The binder covers a mostly helical surface of a CBS domain protein from Archangiaceae, where small and medium nonpolar side chains lie among charged ones, several of them arginines. It is a 70-residue minibinder that meets this surface with its second and third helices. All the structures and binding effects here come from computation, and none from experiment.

Target sequence: MLTPERTDMKTIRDVMTRDVEGIDAHAPLVRAAEAMRRLGVRELPVCDGGRVVGLVTDRDLVVRGVAMGHDPRTSRLSSVMTEDVEWLRPDTRLDEAAKRLRNGAARHLVVDEEGTLLGSVSWKELEAGRDEHGNASGFLPAMLPIK

Starting binder: MSEEERFVELAEEELEEEGGEGSETERILRRLLRAYRRAKEAGDEELAEAVYTFVEMAWRMMKEERRRRR

Backbone model:
Amino acid sequence: MLTPERTDMKTIRDVMTRDVEGIDAHAPLVRAAEAMRRLGVRELPVCDGGRVVGLVTDRDLVVRGVAMGHDPRTSRLSSVMTEDVEWLRPDTRLDEAAKRLRNGAARHLVVDEEGTLLGSVSWKELEAGRDEHGNASGFLPAMLPIK
Amino acid sequence: MSEEERFVELAEEELEEEGGEGSETERILRRLLRAYRRAKEAGDEELAEAVYTFVEMAWRMMKEERRRRR
């Protein structure tokens, strides 16, 4: 007999962080950088027409964008984002999601059938099912640099 | 002097003290610092502010890389 406390009935919807903000694929690089600072995150879902089309990280903006000579005021996120991103569905069971995402540290986007952004989940949130959801996102210190 | 300018000065001083070739992130940061200075010299404050945001990002990336190497 399987135990009554098995998590096989829990799904991504039960543990995902819903407080996630996407950004328009046509927005300039600088807007993504500013949003990352404001939100305290190191990556953003990139959306076009209400659908998630990719993911952009602070490293993408620096390495693929400005370091390559792109003008941060005019170059678009679509030119630097990662398009090959594995999405999760909200009704995916936690045990199945765990098999797909093993040992990943990155957050994963949760989308519906239409590709609409519903939330995100990290491996830590997935594994623990803990009441700490939302606390492990990337952050930017609001302070001056330290030597 | 503004907080941005103080940060840029500190970053430039730290990179100068390191010498040598440095990591890829350090090279990128040097390029961004030069771009910031050019924008300020040209009086293009909007560009300078946009570049500064990326200077901060590259700085954080560099510091994280150095911490990991310990």

Each mutant carries one or more swaps in the binder and is compared with the reference, the best design up to that point. The starting binder is the first reference.

## Mutant 1

Q: Binder M57, in helix 3, rests against target A33, D58, L61 and V62. What does M57S do?

A: It brings a large predicted loss, and the binder can no longer be placed reliably on the target. Serine is short and polar, so it probably leaves empty a largely nonpolar space that methionine fills.

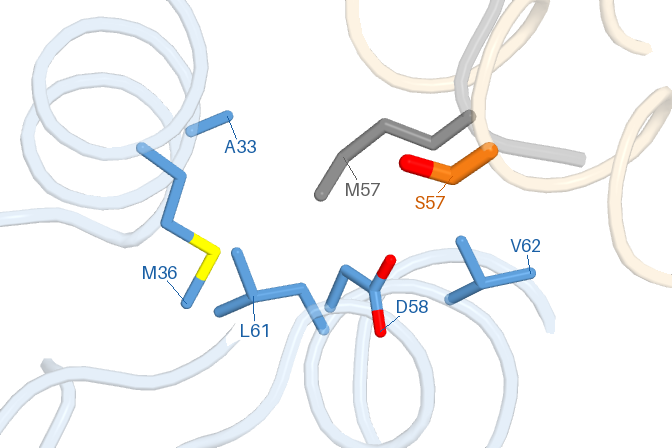
M57S beside target A33, M36, D58, L61 and V62, with the old side chain gray, the new one orange and target residues blue. Dashes in these pictures mark polar contacts in a single prediction; the text follows the consensus of the predictions, so the two can differ.

## Mutant 2

Q: Binder L47, early in helix 3, lies against target R73. How does L47I fare?

A: Predicted binding is essentially unchanged, so the reference stays. Isoleucine only grazes R73 and binder D44 loses its salt bridge to that arginine, while binder A50 comes into contact with it. These shifts may offset one another.

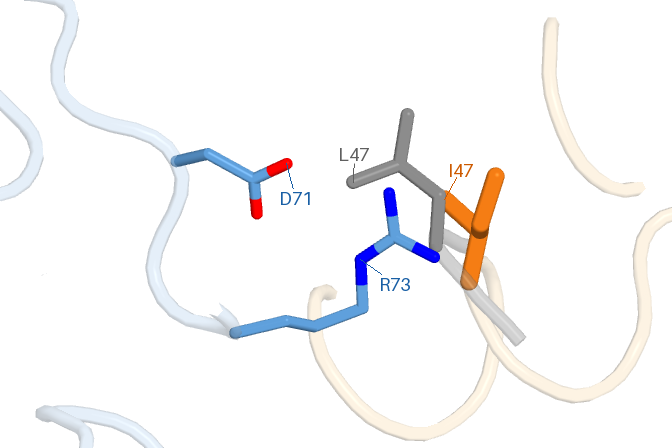
L47I with target D71 and R73.

## Mutant 3

Q: Binder D44, in a loop, forms a salt bridge with target R73. Binder F54, in helix 3, nestles among target L29, V30, A33, L61, V66 and P72. What follows from D44E with F54A?

A: The pair is predicted to bind far worse, and no dependable pose emerges. D44E keeps its charge, whereas F54A strips a ring from a nonpolar pocket. That makes F54A the likelier cause, though the swaps are not separated.

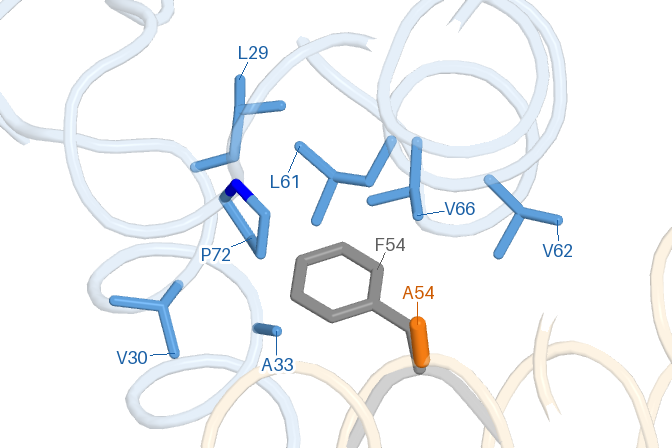
F54A, laid onto the reference pose, among target L29, V30, A33, L61, V66 and P72.

## Mutant 4

Q: Binder I28, in helix 2, touches target A67, and binder M61, in helix 3, touches target R59 and V62. What is the effect of I28V with M61R?

A: Predicted binding is reduced, and the binder's placement becomes uncertain. An arginine at 61 would put positive charge near target R59 and nonpolar V62, a plausible penalty. The shorter valine may also contribute.

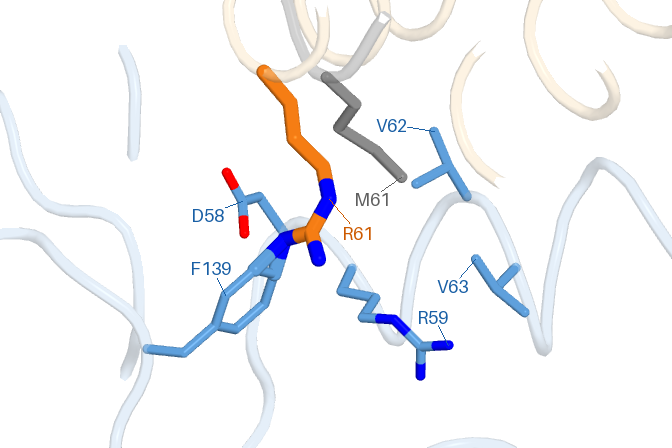
M61R with target D58, R59, V62 and V63.

## Mutant 5

Q: With binder M61 lying on target R59 and V62, what does M61Y do alone?

A: It is predicted to impair binding severely, leaving no trustworthy pose. The broad, rigid ring and its hydroxyl may not fit where a flexible methionine does.

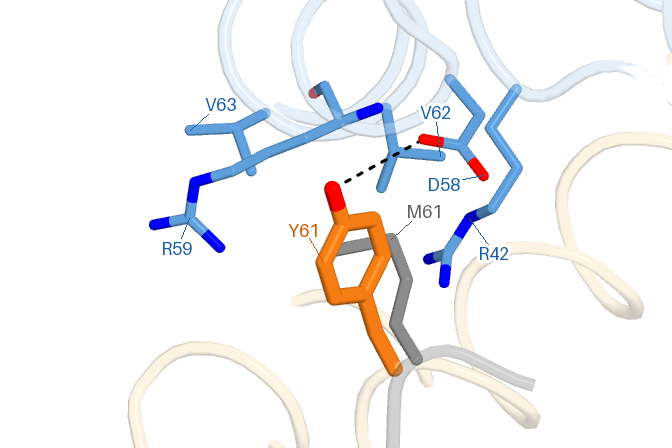
M61Y with target R42, D58, R59, V62 and V63.

## Mutant 6

Q: Binder K63, in helix 3, has no lasting contact with the target. Does K63Q change anything?

A: Predicted binding stays about level, and the swap is not kept. Glutamine makes no lasting contact either, so the charge here seems to matter little.

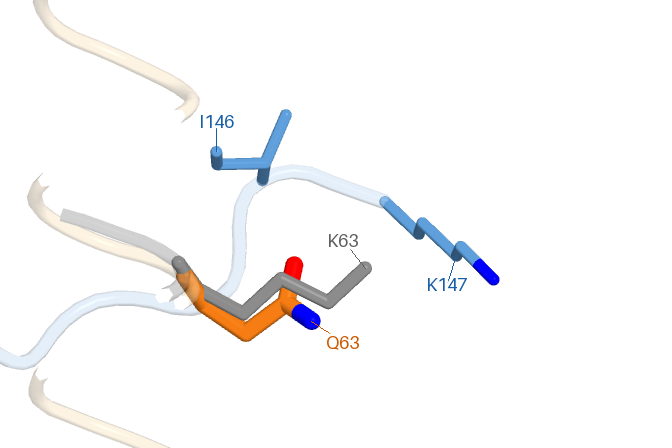
K63Q with target I146 and K147.

## Mutant 7

Q: Binder F54 sits in the pocket lined by target L29, V30, A33, L61, V66 and P72. How does F54L compare?

A: Predicted binding is much weaker, with no reliable placement. Leucine is also hydrophobic, so that property alone seems insufficient. The pocket probably needs the size and flat shape of the ring.

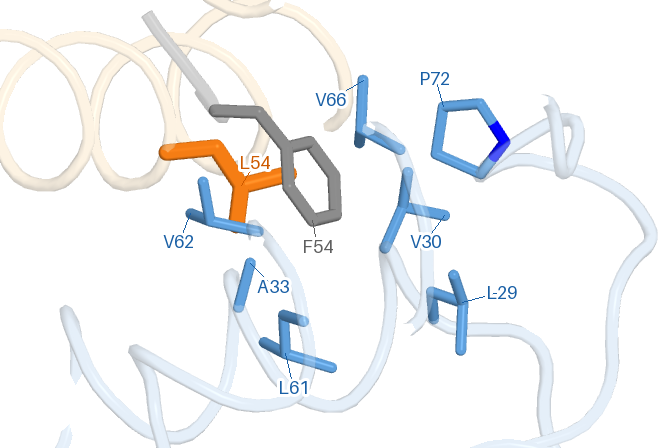
F54L among target L29, V30, A33, L61, V66 and P72.

## Mutant 8

Q: Binder L32, in helix 2, leans on target V66, which also lines the pocket around binder F54. What comes of L32G with F54R?

A: The result is a large predicted loss and an unresolved pose. Arginine would bring charge into a nonpolar pocket, while glycine removes a side chain and tends to loosen a helix. Either could do harm.

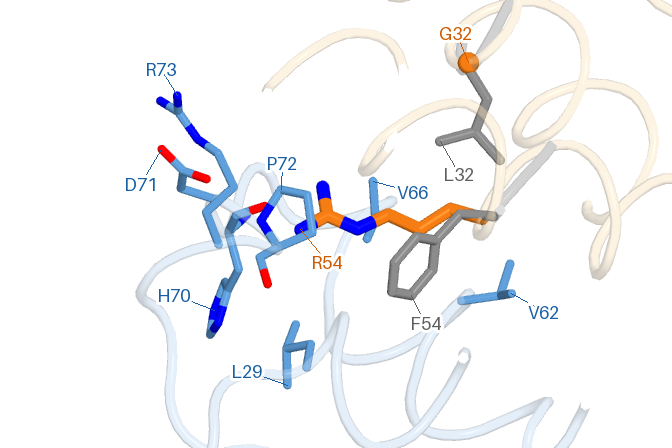
F54R and L32G, laid onto the reference pose, with target L29, V62, V66, P72 and R73.

## Mutant 9

Q: Binder W59, in helix 3, makes no sustained contact with the target. What does W59R do?

A: There is no clear predicted change, and the reference stands. The new arginine also stays off the target. Elsewhere, binder I28 reaches target V62, and binder R60 nears the like-charged target R42. Position 59 appears to contribute little directly.

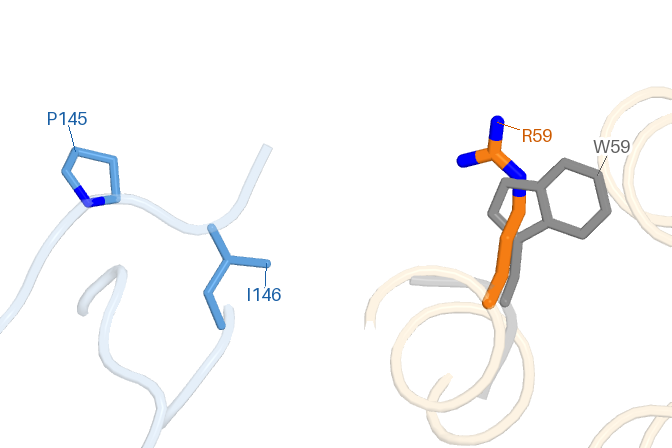
W59R with target P145 and I146.

## Mutant 10

Q: Binder E3, in helix 1, has no regular target contact, while binder F54 occupies the pocket between target V30 and V66. How does E3Y with F54M fare?

A: This mutant is predicted to bind worse. Y3 stays clear of the target, and M54 retains only target L29 and P72. Binder I28 gains target V66, but binder R31 loses its hydrogen bond to the backbone of target A67. Incomplete filling of the pocket is the likely reason, although F54M is not tested alone.

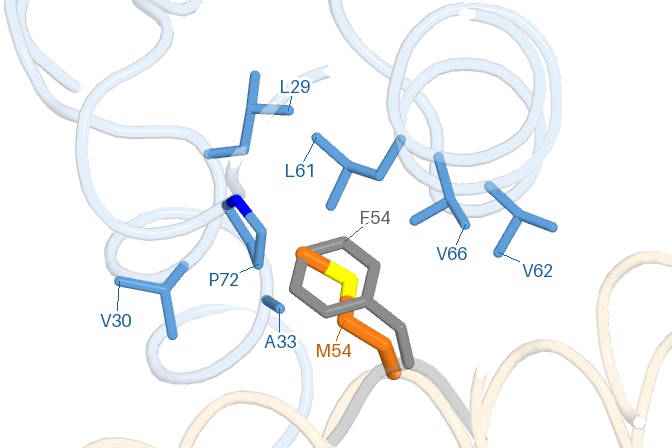
F54M among target L29, V30, A33, L61, V66 and P72.

## Mutant 11

Q: Binder T53, in helix 3, touches target A33. What happens with T53I?

A: Predicted binding is improved, and this mutant becomes the reference. Isoleucine keeps A33 and extends to target E34. Replacing a hydroxyl with a longer hydrocarbon branch probably covers more nonpolar surface, including the carbon stem of the glutamate.

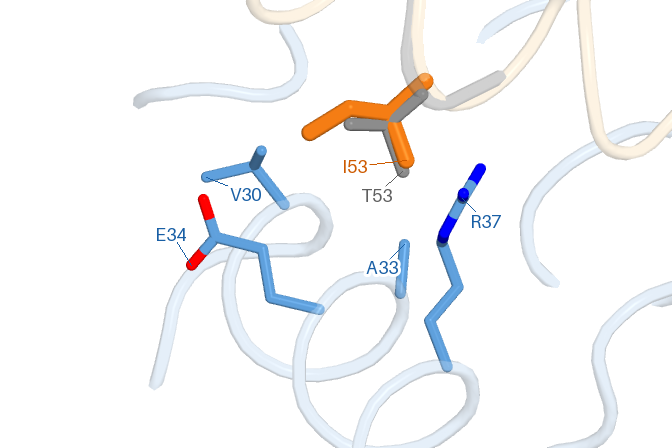
T53I with target V30, A33, E34 and R37.

## Mutant 12

Q: In the reference, binder M57 contacts target A33, D58 and V62, and binder M61 contacts target R59 and V62. What do M57F and M61L do together?

A: They give a predicted gain, and both join I53 in the new reference. F57 keeps those contacts and adds target M36, while binder L61 holds the same partners as methionine. Binder I53 now reaches target R37, and binder R60 lies against target R42 despite their like charges. Binder E65 loses its salt bridge to target R59. The ring may fill its space more completely, but neither swap can be credited alone.

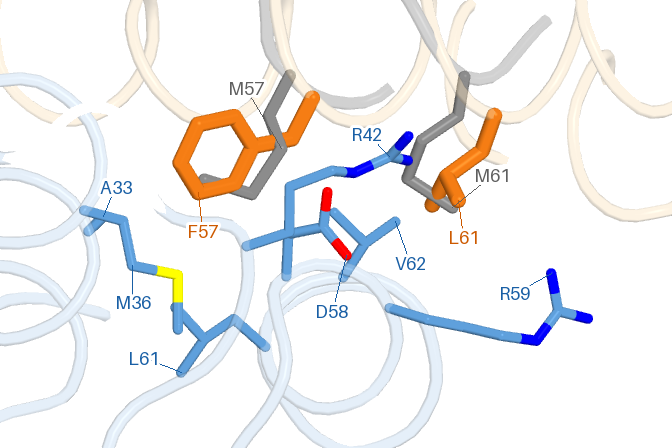
M57F and M61L with target A33, M36, D58, R59, L61 and V62.

## Mutant 13

Q: Binder L47 rests on target R73, and binder I53 on target A33, E34 and R37. What is the result of L47Y with I53R?

A: Predicted binding is sharply reduced. Y47 touches target P72 as well as R73, but R53 gives up the packing of isoleucine and sits near positive R37. Binder E65 regains its bridge to target R59, and binder R31 leaves target A67. Repulsion and lost packing at 53 are the likeliest explanation, though tyrosine's share is unknown.

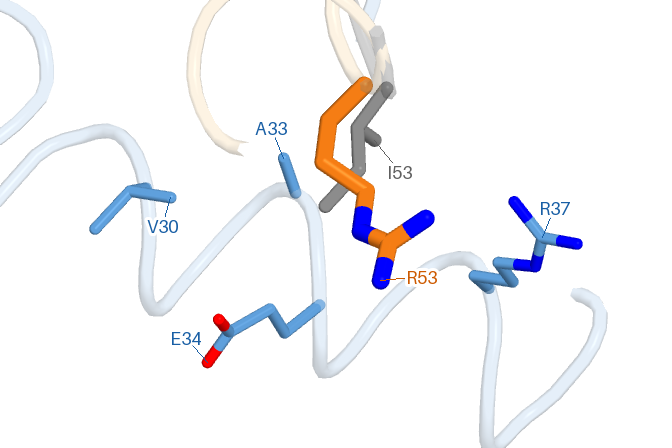
I53R with target V30, A33, E34 and R37.

## Mutant 14

Q: Binder E24, in helix 2, just brushes target V63. How does E24D compare?

A: Predicted binding is much the same, so the swap is dropped. The shorter aspartate has no steady contact, which suggests that the light touch on V63 is worth little.

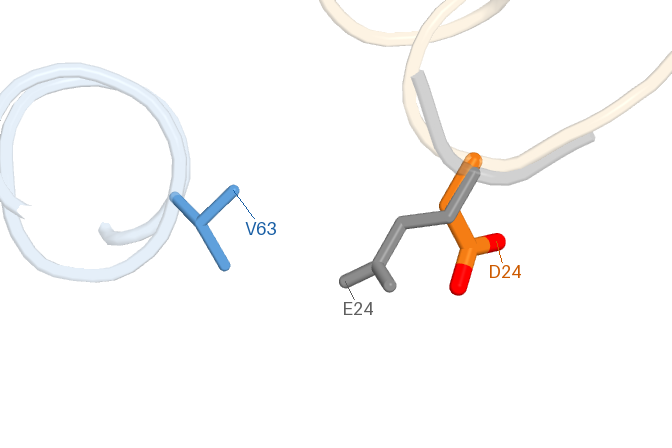
E24D with target V63.

## Mutant 15

Q: Binder I28 now lies across target V62, V63 and A67, and binder L47 lies on target R73. What follows from I28G with L47T?

A: The pair leaves predicted binding about unchanged and is not adopted. G28 scarcely reaches A67, and T47 scarcely reaches R73. Meanwhile binder E24 settles on V63, binder A50 meets R73, and binder E46 forms a salt bridge with it. Neighbours may be compensating, and neither original side chain looks essential.

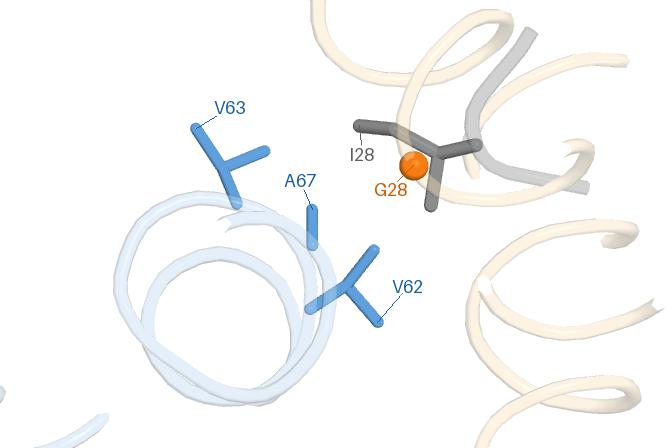
I28G with target V62, V63 and A67.

## Mutant 16

Q: Binder L61 sits against target R59 and V62. What does L61Y do?

A: It is predicted to bind much worse. Tyrosine keeps R59 but loses V62. Together with M61Y, this suggests that a nonpolar chain like leucine or methionine fits against V62 in a way the bulky ring cannot.

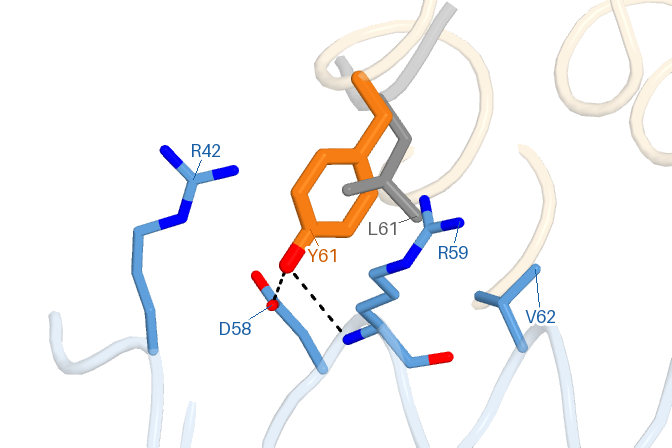
Binder L61Y with target R42, D58, R59 and V62.

## Mutant 17

Q: Binder L47 contacts target R73. What is the effect of L47F?

A: It is predicted to be roughly neutral, and leucine stays. The ring adds target P72 while keeping R73, so an extra contact does not guarantee a gain. The tolerance of a ring here also points, indirectly, to I53R as the trouble in mutant 13.

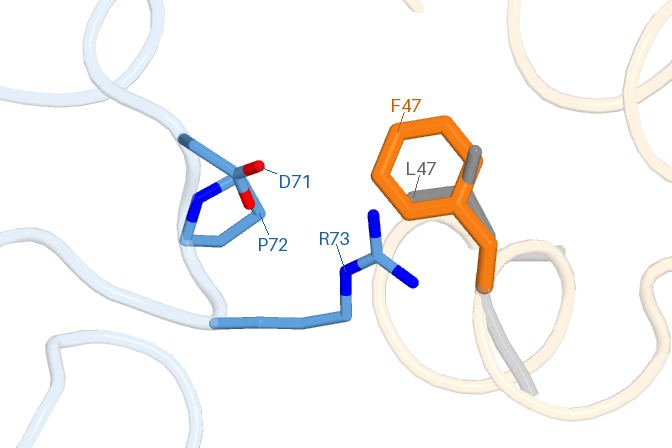
L47F with target D71, P72 and R73.

## Mutant 18

Q: Binder L32 touches target V66, and binder A50, in helix 3, touches target V30. How does L32Q with A50L fare?

A: Predicted binding is stronger, and the pair is carried forward. L50 spans target V30, P72 and R73, whereas Q32 only skims V66. Binder L47 leaves R73, and binder R31 loses both its packing and its backbone hydrogen bond to target A67. The wider reach of leucine at 50 plausibly outweighs these losses, but neither swap is tested alone.

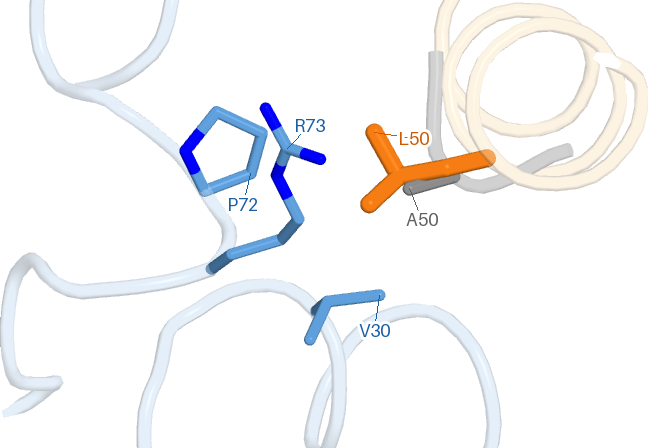
A50L with target V30, P72 and R73.

## The final design

Mutant 18 is the best design overall. It carries L32Q, A50L, T53I, M57F and M61L, has a confidently modelled interface, and is predicted to bind far better than the starting binder.

Final binder: MSEEERFVELAEEELEEEGGEGSETERILRRQLRAYRRAKEAGDEELAELVYIFVEFAWRLMKEERRRRR

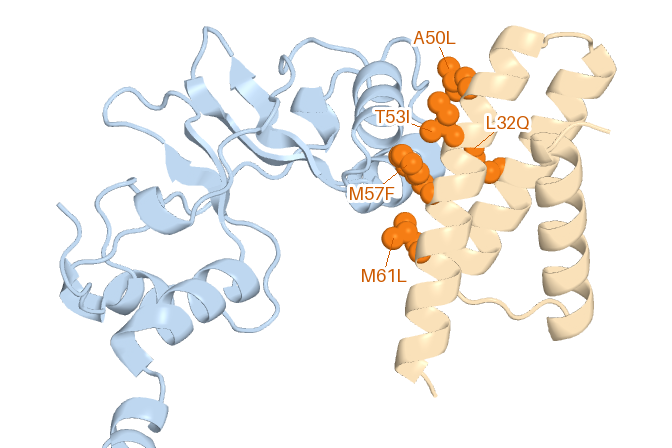
The final complex, with the target pale blue, the binder pale orange and the side chains that differ from the start as orange spheres.

## What this target wants

The predictions favor a continuous nonpolar face along binder helix 3. At its centre, F54 fills the pocket formed by target A33, L61, V66 and P72, and every mutant that replaces it is predicted to bind worse. Position 57 suits a large hydrophobic residue, with phenylalanine reaching target A33, M36, R37, D58 and V62. Aliphatic side chains flank these rings: L50 on target V30, P72 and R73, I53 on target A33 and R37, and L61 on target R59 and V62. The support for L50, F57 and L61 comes from paired swaps.

Salt bridges border this face in the final model, joining binder E56 to target R37, binder E64 to target R42, and binder R60 to target D58, though no swap tests them. Binder positions 24, 28, 47, 59 and 63 appear tolerant of the changes tried.

The predictions argue against smaller or non-aromatic residues at binder position 54, serine at 57 and tyrosine at 61. On the less direct evidence of paired swaps, they also disfavor arginine at 53 or 61, where the target already presents arginines of its own.